User: The target is a carbohydrate binding module family 25 domain-containing protein from Halobacteroidaceae, possibly just one domain of it. Where does this antibody Fv sit on it?

Target: MDDAKIEVKPTPITAGEKVTISYNGILAESGAEKVYLHAGIGFNDEWRDVTSIQMKKEDAEKWQAQLKVNTTDRFNFCFKDSAENWDNNQGSNWSFEVHDGQQYN

Starting Fv: VH: QVQLVQSGAEVKKPGSSVKVSCKASGYTLSTHGISWVRQAPGQGLEWMGRILLYISMTNYAQKFQGRVTITADKSTSTAYMELSSLRSEDTAVYYCARIFTVTGKSQSLDYWGQGTTVTVSS VL: QSVLTQPPSASGTPGQRVTISCSGSSSLIGSSSVNWYQQLPGTAPKLLIYDNNKRARGVPDRFSGSKSGTSASLAISGLQSEDEADYYCAAFDFDLNVWVFGGGIKLTVL

Structure prediction before any mutation:
Amino acid sequence: MDDAKIEVKPTPITAGEKVTISYNGILAESGAEKVYLHAGIGFNDEWRDVTSIQMKKEDAEKWQAQLKVNTTDRFNFCFKDSAENWDNNQGSNWSFEVHDGQQYN
Amino acid sequence: QVQLVQSGAEVKKPGSSVKVSCKASGYTLSTHGISWVRQAPGQGLEWMGRILLYISMTNYAQKFQGRVTITADKSTSTAYMELSSLRSEDTAVYYCARIFTVTGKSQSLDYWGQGTTVTVSS
Amino acid sequence: QSVLTQPPSASGTPGQRVTISCSGSSSLIGSSSVNWYQQLPGTAPKLLIYDNNKRARGVPDRFSGSKSGTSASLAISGLQSEDEADYYCAAFDFDLNVWVFGGGIKLTVL
């Protein structure tokens, strides 16, 4: 996608199953030495259990994290580097529903 | 009402291990992480480590790396902290506390257990 | 290495205003939110202030927090005898994923 800084695979995110988050936004373009997935759960303006997860640098200035999200609360994230630079999607962050995988009859 | 209830006091010999439990009620354990903090007699608060359940991630203070293990059991709503190779300087009150966050840059410990006294003596 | 520094003690008389300080690095206090804990003798710590200046549930208005640069302050107005306790500042270091506590300050009410 021309405007996409991120890729989340698979979508929708299913609780307990692996998801890969890829990043090639401004921090990667600026040559950051380290990029962190800065993540939390809950409302996008009221995150719980915030942590920074070091991402793995792939070839061609792409960073990835692989993880499992073990809750159906919303999963929210942005990115930071080791020099306190942030990419928070112009203040909107990124926010995804996490599904329980149940089929409702 | 959120409540964290810890296991009872323990007396241990040097070189042994202790495992302290922290049972959560009044909320779903997996919706908030748990930190462990200890306090030796007459001393300040010392952070030991935490577990974030939604991502199954632990972080430990460097001082305790290799000796501490923090786990949780969602089915019993209980978190655990195990400290191995005990020494007399590990004599302390051990607290569990729930992690509370308001923003992506704010983190605090909003509910605390009553504390568990661990005494290490020969 | 992240450190939060507090003076070891403070004192005041009933009705007085007391300010308790906490200092640290720009990478910790400047980049993270400060929280404050009260520990009454023989009890577990209790959250007083989170996110620099927000009072926890049930905390009286006479407790207030602030942050400026690399320094944070807890102010107690209308000091009462039950405010005699140890007070800790704390912050989370998101670069290292660790909690940092100040050394604590013993407040005596004379």

Expert: The modelled site spans strands carrying His38, Ile41, Thr51 and Lys80, along with nearby loops, notably the one from Asp45 to Val50. Numbering is sequential along each chain. The structures, and every verdict on whether binding rises, falls or holds, are computed rather than measured. Each variant is compared with the template, meaning the best design so far.

User: What does VH H32Y + VL F94K do?

Expert: This variant is expected to be a weaker binder. In the template, VH His32 rests against target Arg48, and VL Phe94 against target His38 and Val50. Lysine trades an aromatic face for a flexible, charged chain, which may suit that patch poorly. However, the variant cannot be placed reliably on the target, and neither substitution can be blamed alone.

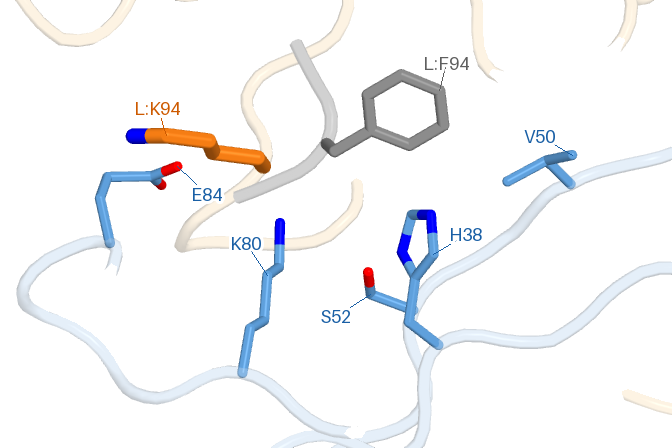
VL F94K near target His38, Val50 and Lys80, with the old side chain gray, the new one orange and target residues blue. The close-ups each come from a single predicted structure, whose polar contacts are dashed; the text follows the consensus of the predictions, so the two can differ.

User: And VH H32Y + VH Q107D?

Expert: Computed binding goes down. VH Gln107, in CDR-H3, hydrogen-bonds to the backbone of target Val50. Aspartate is shorter and lacks the amide donor, so it might lose that bond. No dependable structure confirms this, and H32Y could also be responsible.

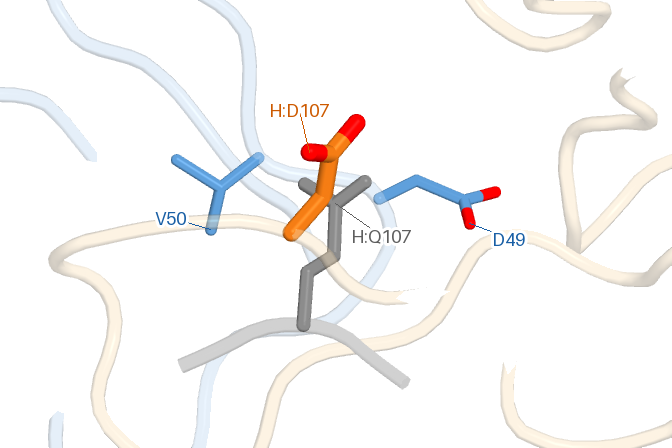
VH Q107D beside target Asp49 and Val50.

User: What about VL F94Y alone?

Expert: The predicted effect is negative. Tyrosine only adds a hydroxyl to the CDR-L3 ring that meets target His38 and Val50. That spot may disfavor polar groups, though the new complex is too uncertain to show it.

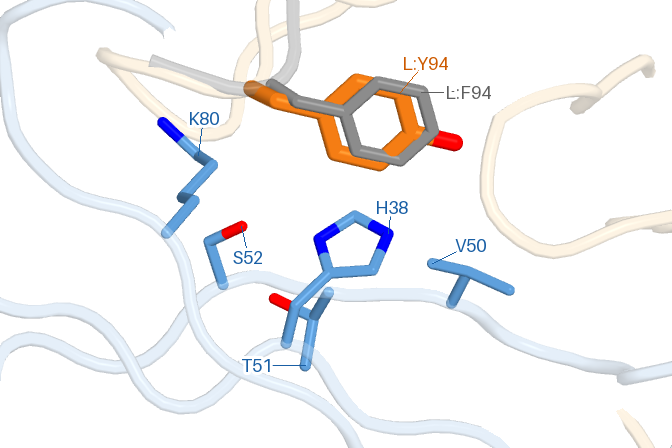
VL F94Y with target His38, Val50 and Thr51.

User: How does VH T101V fare?

Expert: It is less likely to bind, by the model. VH Thr101, in CDR-H3, touches target Trp47, Arg48 and Val50 and hydrogen-bonds to the Asp49 backbone. Valine has a similar shape but puts a methyl in place of the hydroxyl, perhaps unwelcome beside polar backbone. Its own contacts cannot be assigned with confidence.

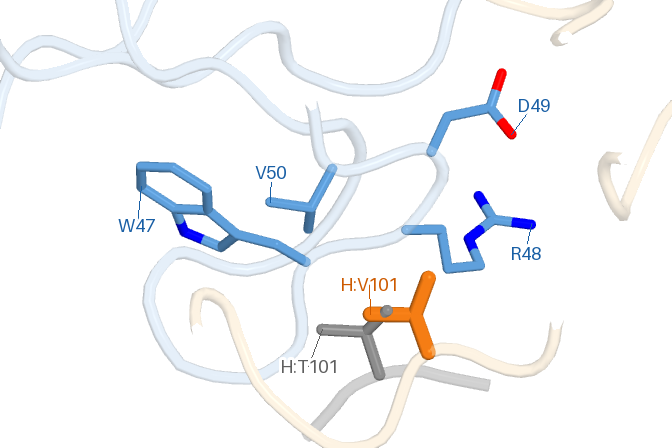
VH T101V beside the target loop from Trp47 to Val50.

User: What happens with VH Y54I?

Expert: A weaker binder is expected. VH Tyr54, in CDR-H2, lies against target Ile41, Asp49, Thr71 and Phe75. Its hydroxyl bonds to the Asp49 backbone, and its main chain to target Asn70. Isoleucine probably lacks the reach to replace it, although no trustworthy arrangement emerges for this variant.

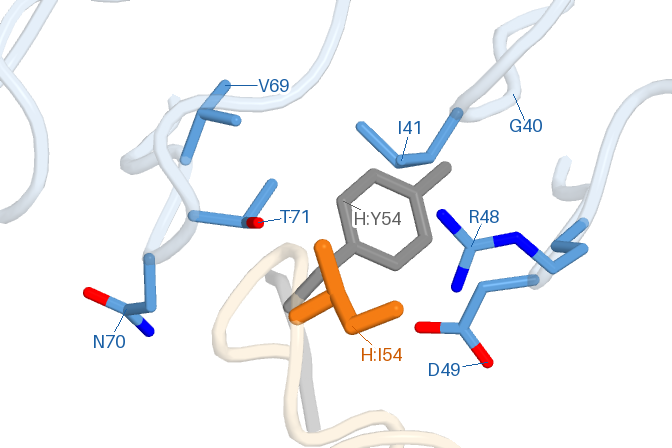
VH Y54I among target Ile41, Asp49, Asn70 and Thr71.

User: And VH V102T?

Expert: Computed binding goes up, and this variant becomes the template. Both valine and threonine only graze target Asp45, Glu46 and Trp47, so the contacts do not explain the gain. A polar side chain may simply be more comfortable beside this acidic loop.

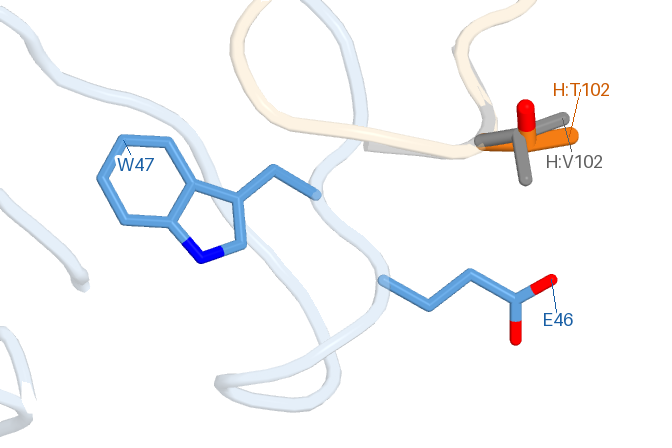
VH V102T near target Glu46 and Trp47.

User: What comes of VH T101S + VH G104P?

Expert: This is expected to be a much stronger binder, and both substitutions carry forward. VH Ser101 keeps the contact with target Arg48 but gives up threonine's others, including the bond to the Asp49 backbone. VH Pro104 retains glycine's main-chain hydrogen bond to target His38 and adds packing against Trp47. Elsewhere, a bond from the VH Leu53 backbone to target Asn70 disappears. Better packing or a more settled CDR-H3 may outweigh these losses, but the credit cannot be divided.

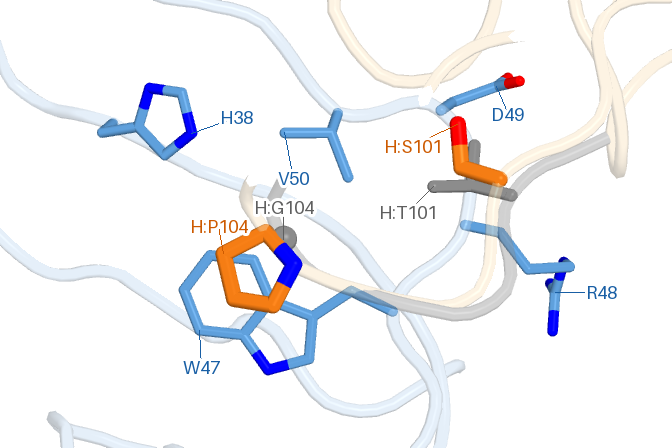
VH T101S + VH G104P with target His38, Trp47, Arg48 and Asp49.

User: What does VH Y54D do?

Expert: Its predicted effect is negative. Aspartate forms a salt bridge with target Arg48, but loses tyrosine's packing against Ile41 and Phe75 and brings a negative charge close to Asp49. VH His32 and Gly33 also lose their contacts with that target loop. The salt bridge apparently cannot compensate.

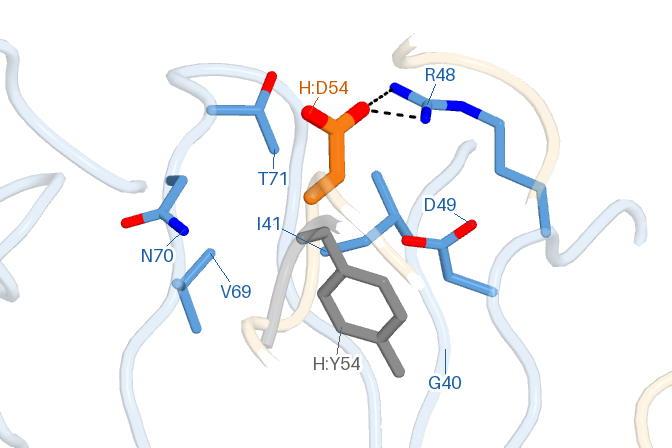
VH Y54D among target Ile41, Arg48, Asp49 and Asn70.

User: How about VL S31Q?

Expert: By the model, this variant is more likely to bind, so it is the new template. VL Ser31, in CDR-L1, hydrogen-bonds to target Glu84. The longer glutamine lies along Glu84 and bonds to target Trp86 instead. VL Ser26 picks up a bond to Glu84, and VL Asp95 no longer sits close to that like charge. Added contact and reduced repulsion may both help.

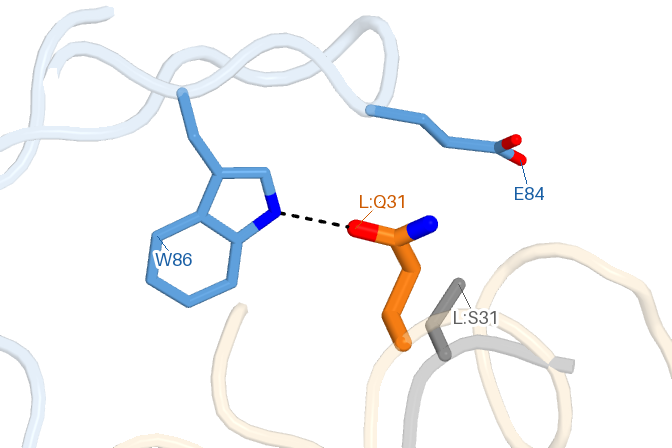
VL S31Q beside target Glu84 and Trp86.

User: And VH T31W + VH R50T?

Expert: Computed binding goes down sharply. VH Trp31 keeps threonine's main-chain bond to target Arg48 and gains nothing from its ring. VH Thr50 has no lasting target contact, whereas arginine reaches target Thr51 with a hydrogen bond. VH His32, Ser101 and Thr102 also lose contacts with the target loop. Lost reach, added bulk or both could be the cause.

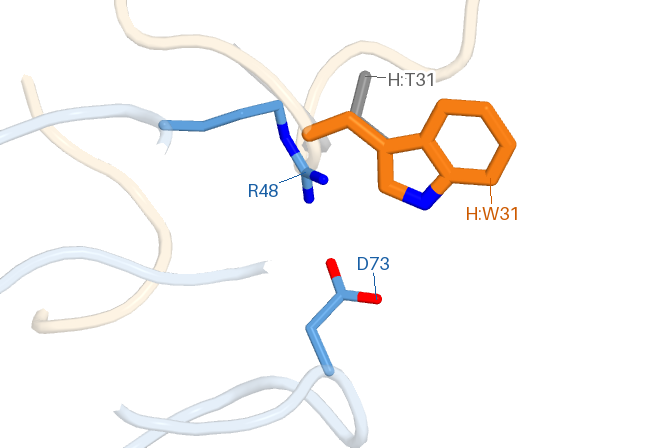
VH T31W near target Arg48 and Asp73.

User: What does VH Y54D do on the current template?

Expert: Again it is expected to be a weaker binder. Aspartate pairs with target Arg48 but sits near Asp49, and tyrosine's contacts with Ile41 and Phe75 vanish. Neighbouring VH Ile55 shifts from target Ile53 to Ile41 and Thr51, apparently without making up for the ring.

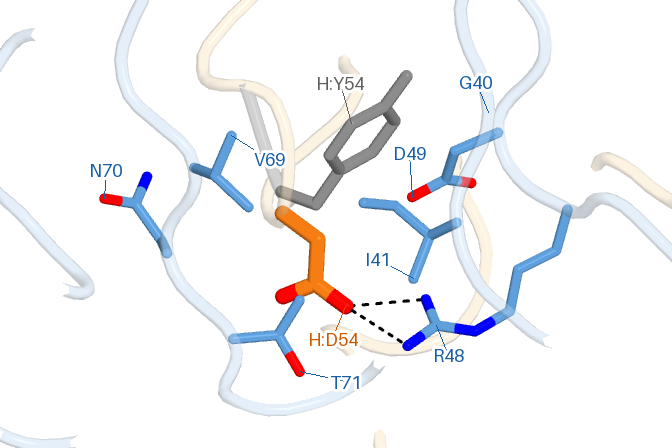
VH Y54D with target Ile41, Arg48, Asp49 and Thr71.

User: What about VH T31K?

Expert: Computed binding is essentially unchanged, so the template keeps threonine. The main-chain bond from this CDR-H1 position to target Arg48 persists. Lysine adds packing against Arg48 and a salt bridge to target Asp73, but repulsion from Arg48 may cancel those gains.

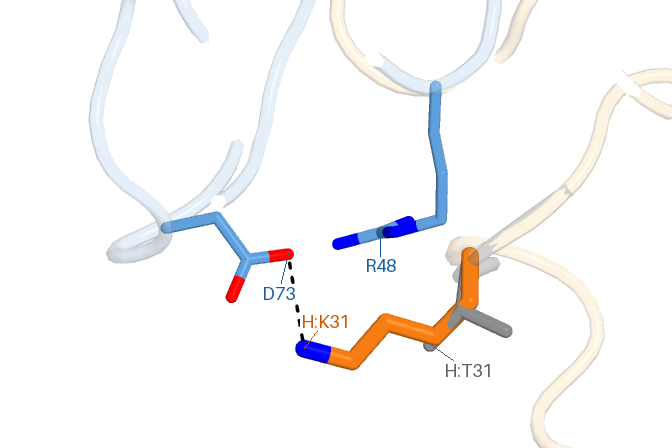
VH T31K with target Arg48 and Asp73.

User: And VH P104S?

Expert: The predicted effect is about neutral, and proline stays. Serine preserves both the main-chain bond to target His38 and the contact with Trp47, although VH Ser101 loses a contact it now has with target Val50. Proline's rigid ring therefore seems dispensable.

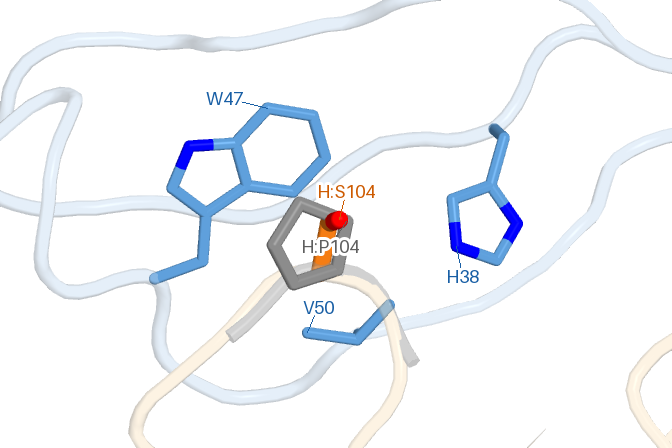
VH P104S near target His38, Trp47 and Val50.

User: How does VL F94E fare?

Expert: It is far less likely to bind, by the model. In this template, VL Phe94 touches target His38, Val50 and Thr51, and its backbone bonds to Ser52. Glutamate keeps only the His38 contact. The bonds from VL Ser26 and Gln31 are lost, and VL Asp95 is again near target Glu84. A charge on this partly nonpolar patch seems to unsettle the wider VL interface.

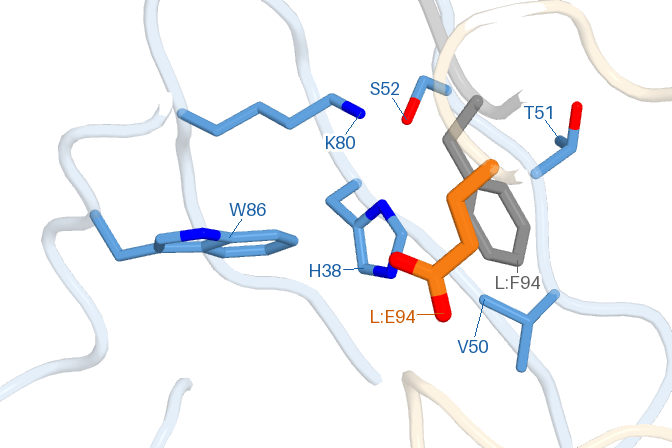
VL F94E among target His38, Val50, Thr51 and Ser52.

User: What happens with VH S101T + VH T102D?

Expert: The predicted effect is strongly negative. VH Thr101 regains its contact with target Trp47 and its bond to the Asp49 backbone. VH Asp102, however, loses the backbone-to-backbone bond that Thr102 now makes with Trp47, and only skims the target's Asp45, Glu46 and Trp47. Charge repulsion is plausible, but neither substitution is tested alone.

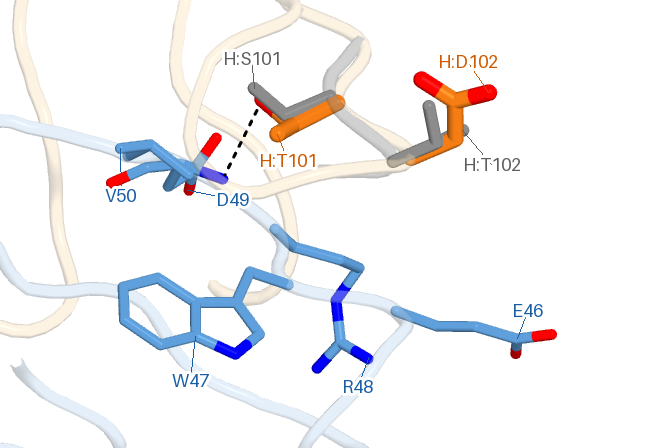
VH S101T + VH T102D along the target loop from Glu46 to Val50.

User: Which design is best overall?

Expert: The one carrying VH T101S + VH V102T + VH G104P + VL S31Q. It is expected to be a much stronger binder than the start, and its interface is predicted with confidence.

Final Fv: VH: QVQLVQSGAEVKKPGSSVKVSCKASGYTLSTHGISWVRQAPGQGLEWMGRILLYISMTNYAQKFQGRVTITADKSTSTAYMELSSLRSEDTAVYYCARIFSTTPKSQSLDYWGQGTTVTVSS VL: QSVLTQPPSASGTPGQRVTISCSGSSSLIGQSSVNWYQQLPGTAPKLLIYDNNKRARGVPDRFSGSKSGTSASLAISGLQSEDEADYYCAAFDFDLNVWVFGGGIKLTVL

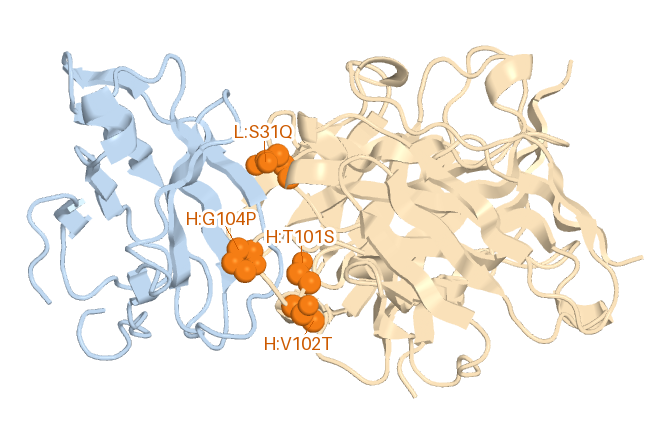
The whole final complex, with the target pale blue, the binder pale orange and side chains that differ from the start as orange spheres.

User: So what does this target want from a binder?

Expert: The predictions favor aromatic anchors: tyrosine at VH 54, against target Ile41 and Phe75, and phenylalanine at VL 94, against target His38 and Val50. Around them, the preferred design keeps VH His32 against target Arg48, VH Arg50 bonded to Thr51, and VH Gln107 bonded to the Val50 backbone, though none of these is changed in isolation.

In CDR-H3, the predictions favor compact residues: serine at VH 101 together with proline or serine at 104, and neutral, polar threonine at 102. At VL 31 they favor glutamine, which reaches target Trp86, while VH 31 accepts threonine or lysine.

They disfavor isoleucine or aspartate at VH 54, a charge or hydroxyl at VL 94, valine at VH 101, and possibly an acid at VH 102. Here, a new salt bridge alone is no assurance of better predicted binding, especially when it costs aromatic packing.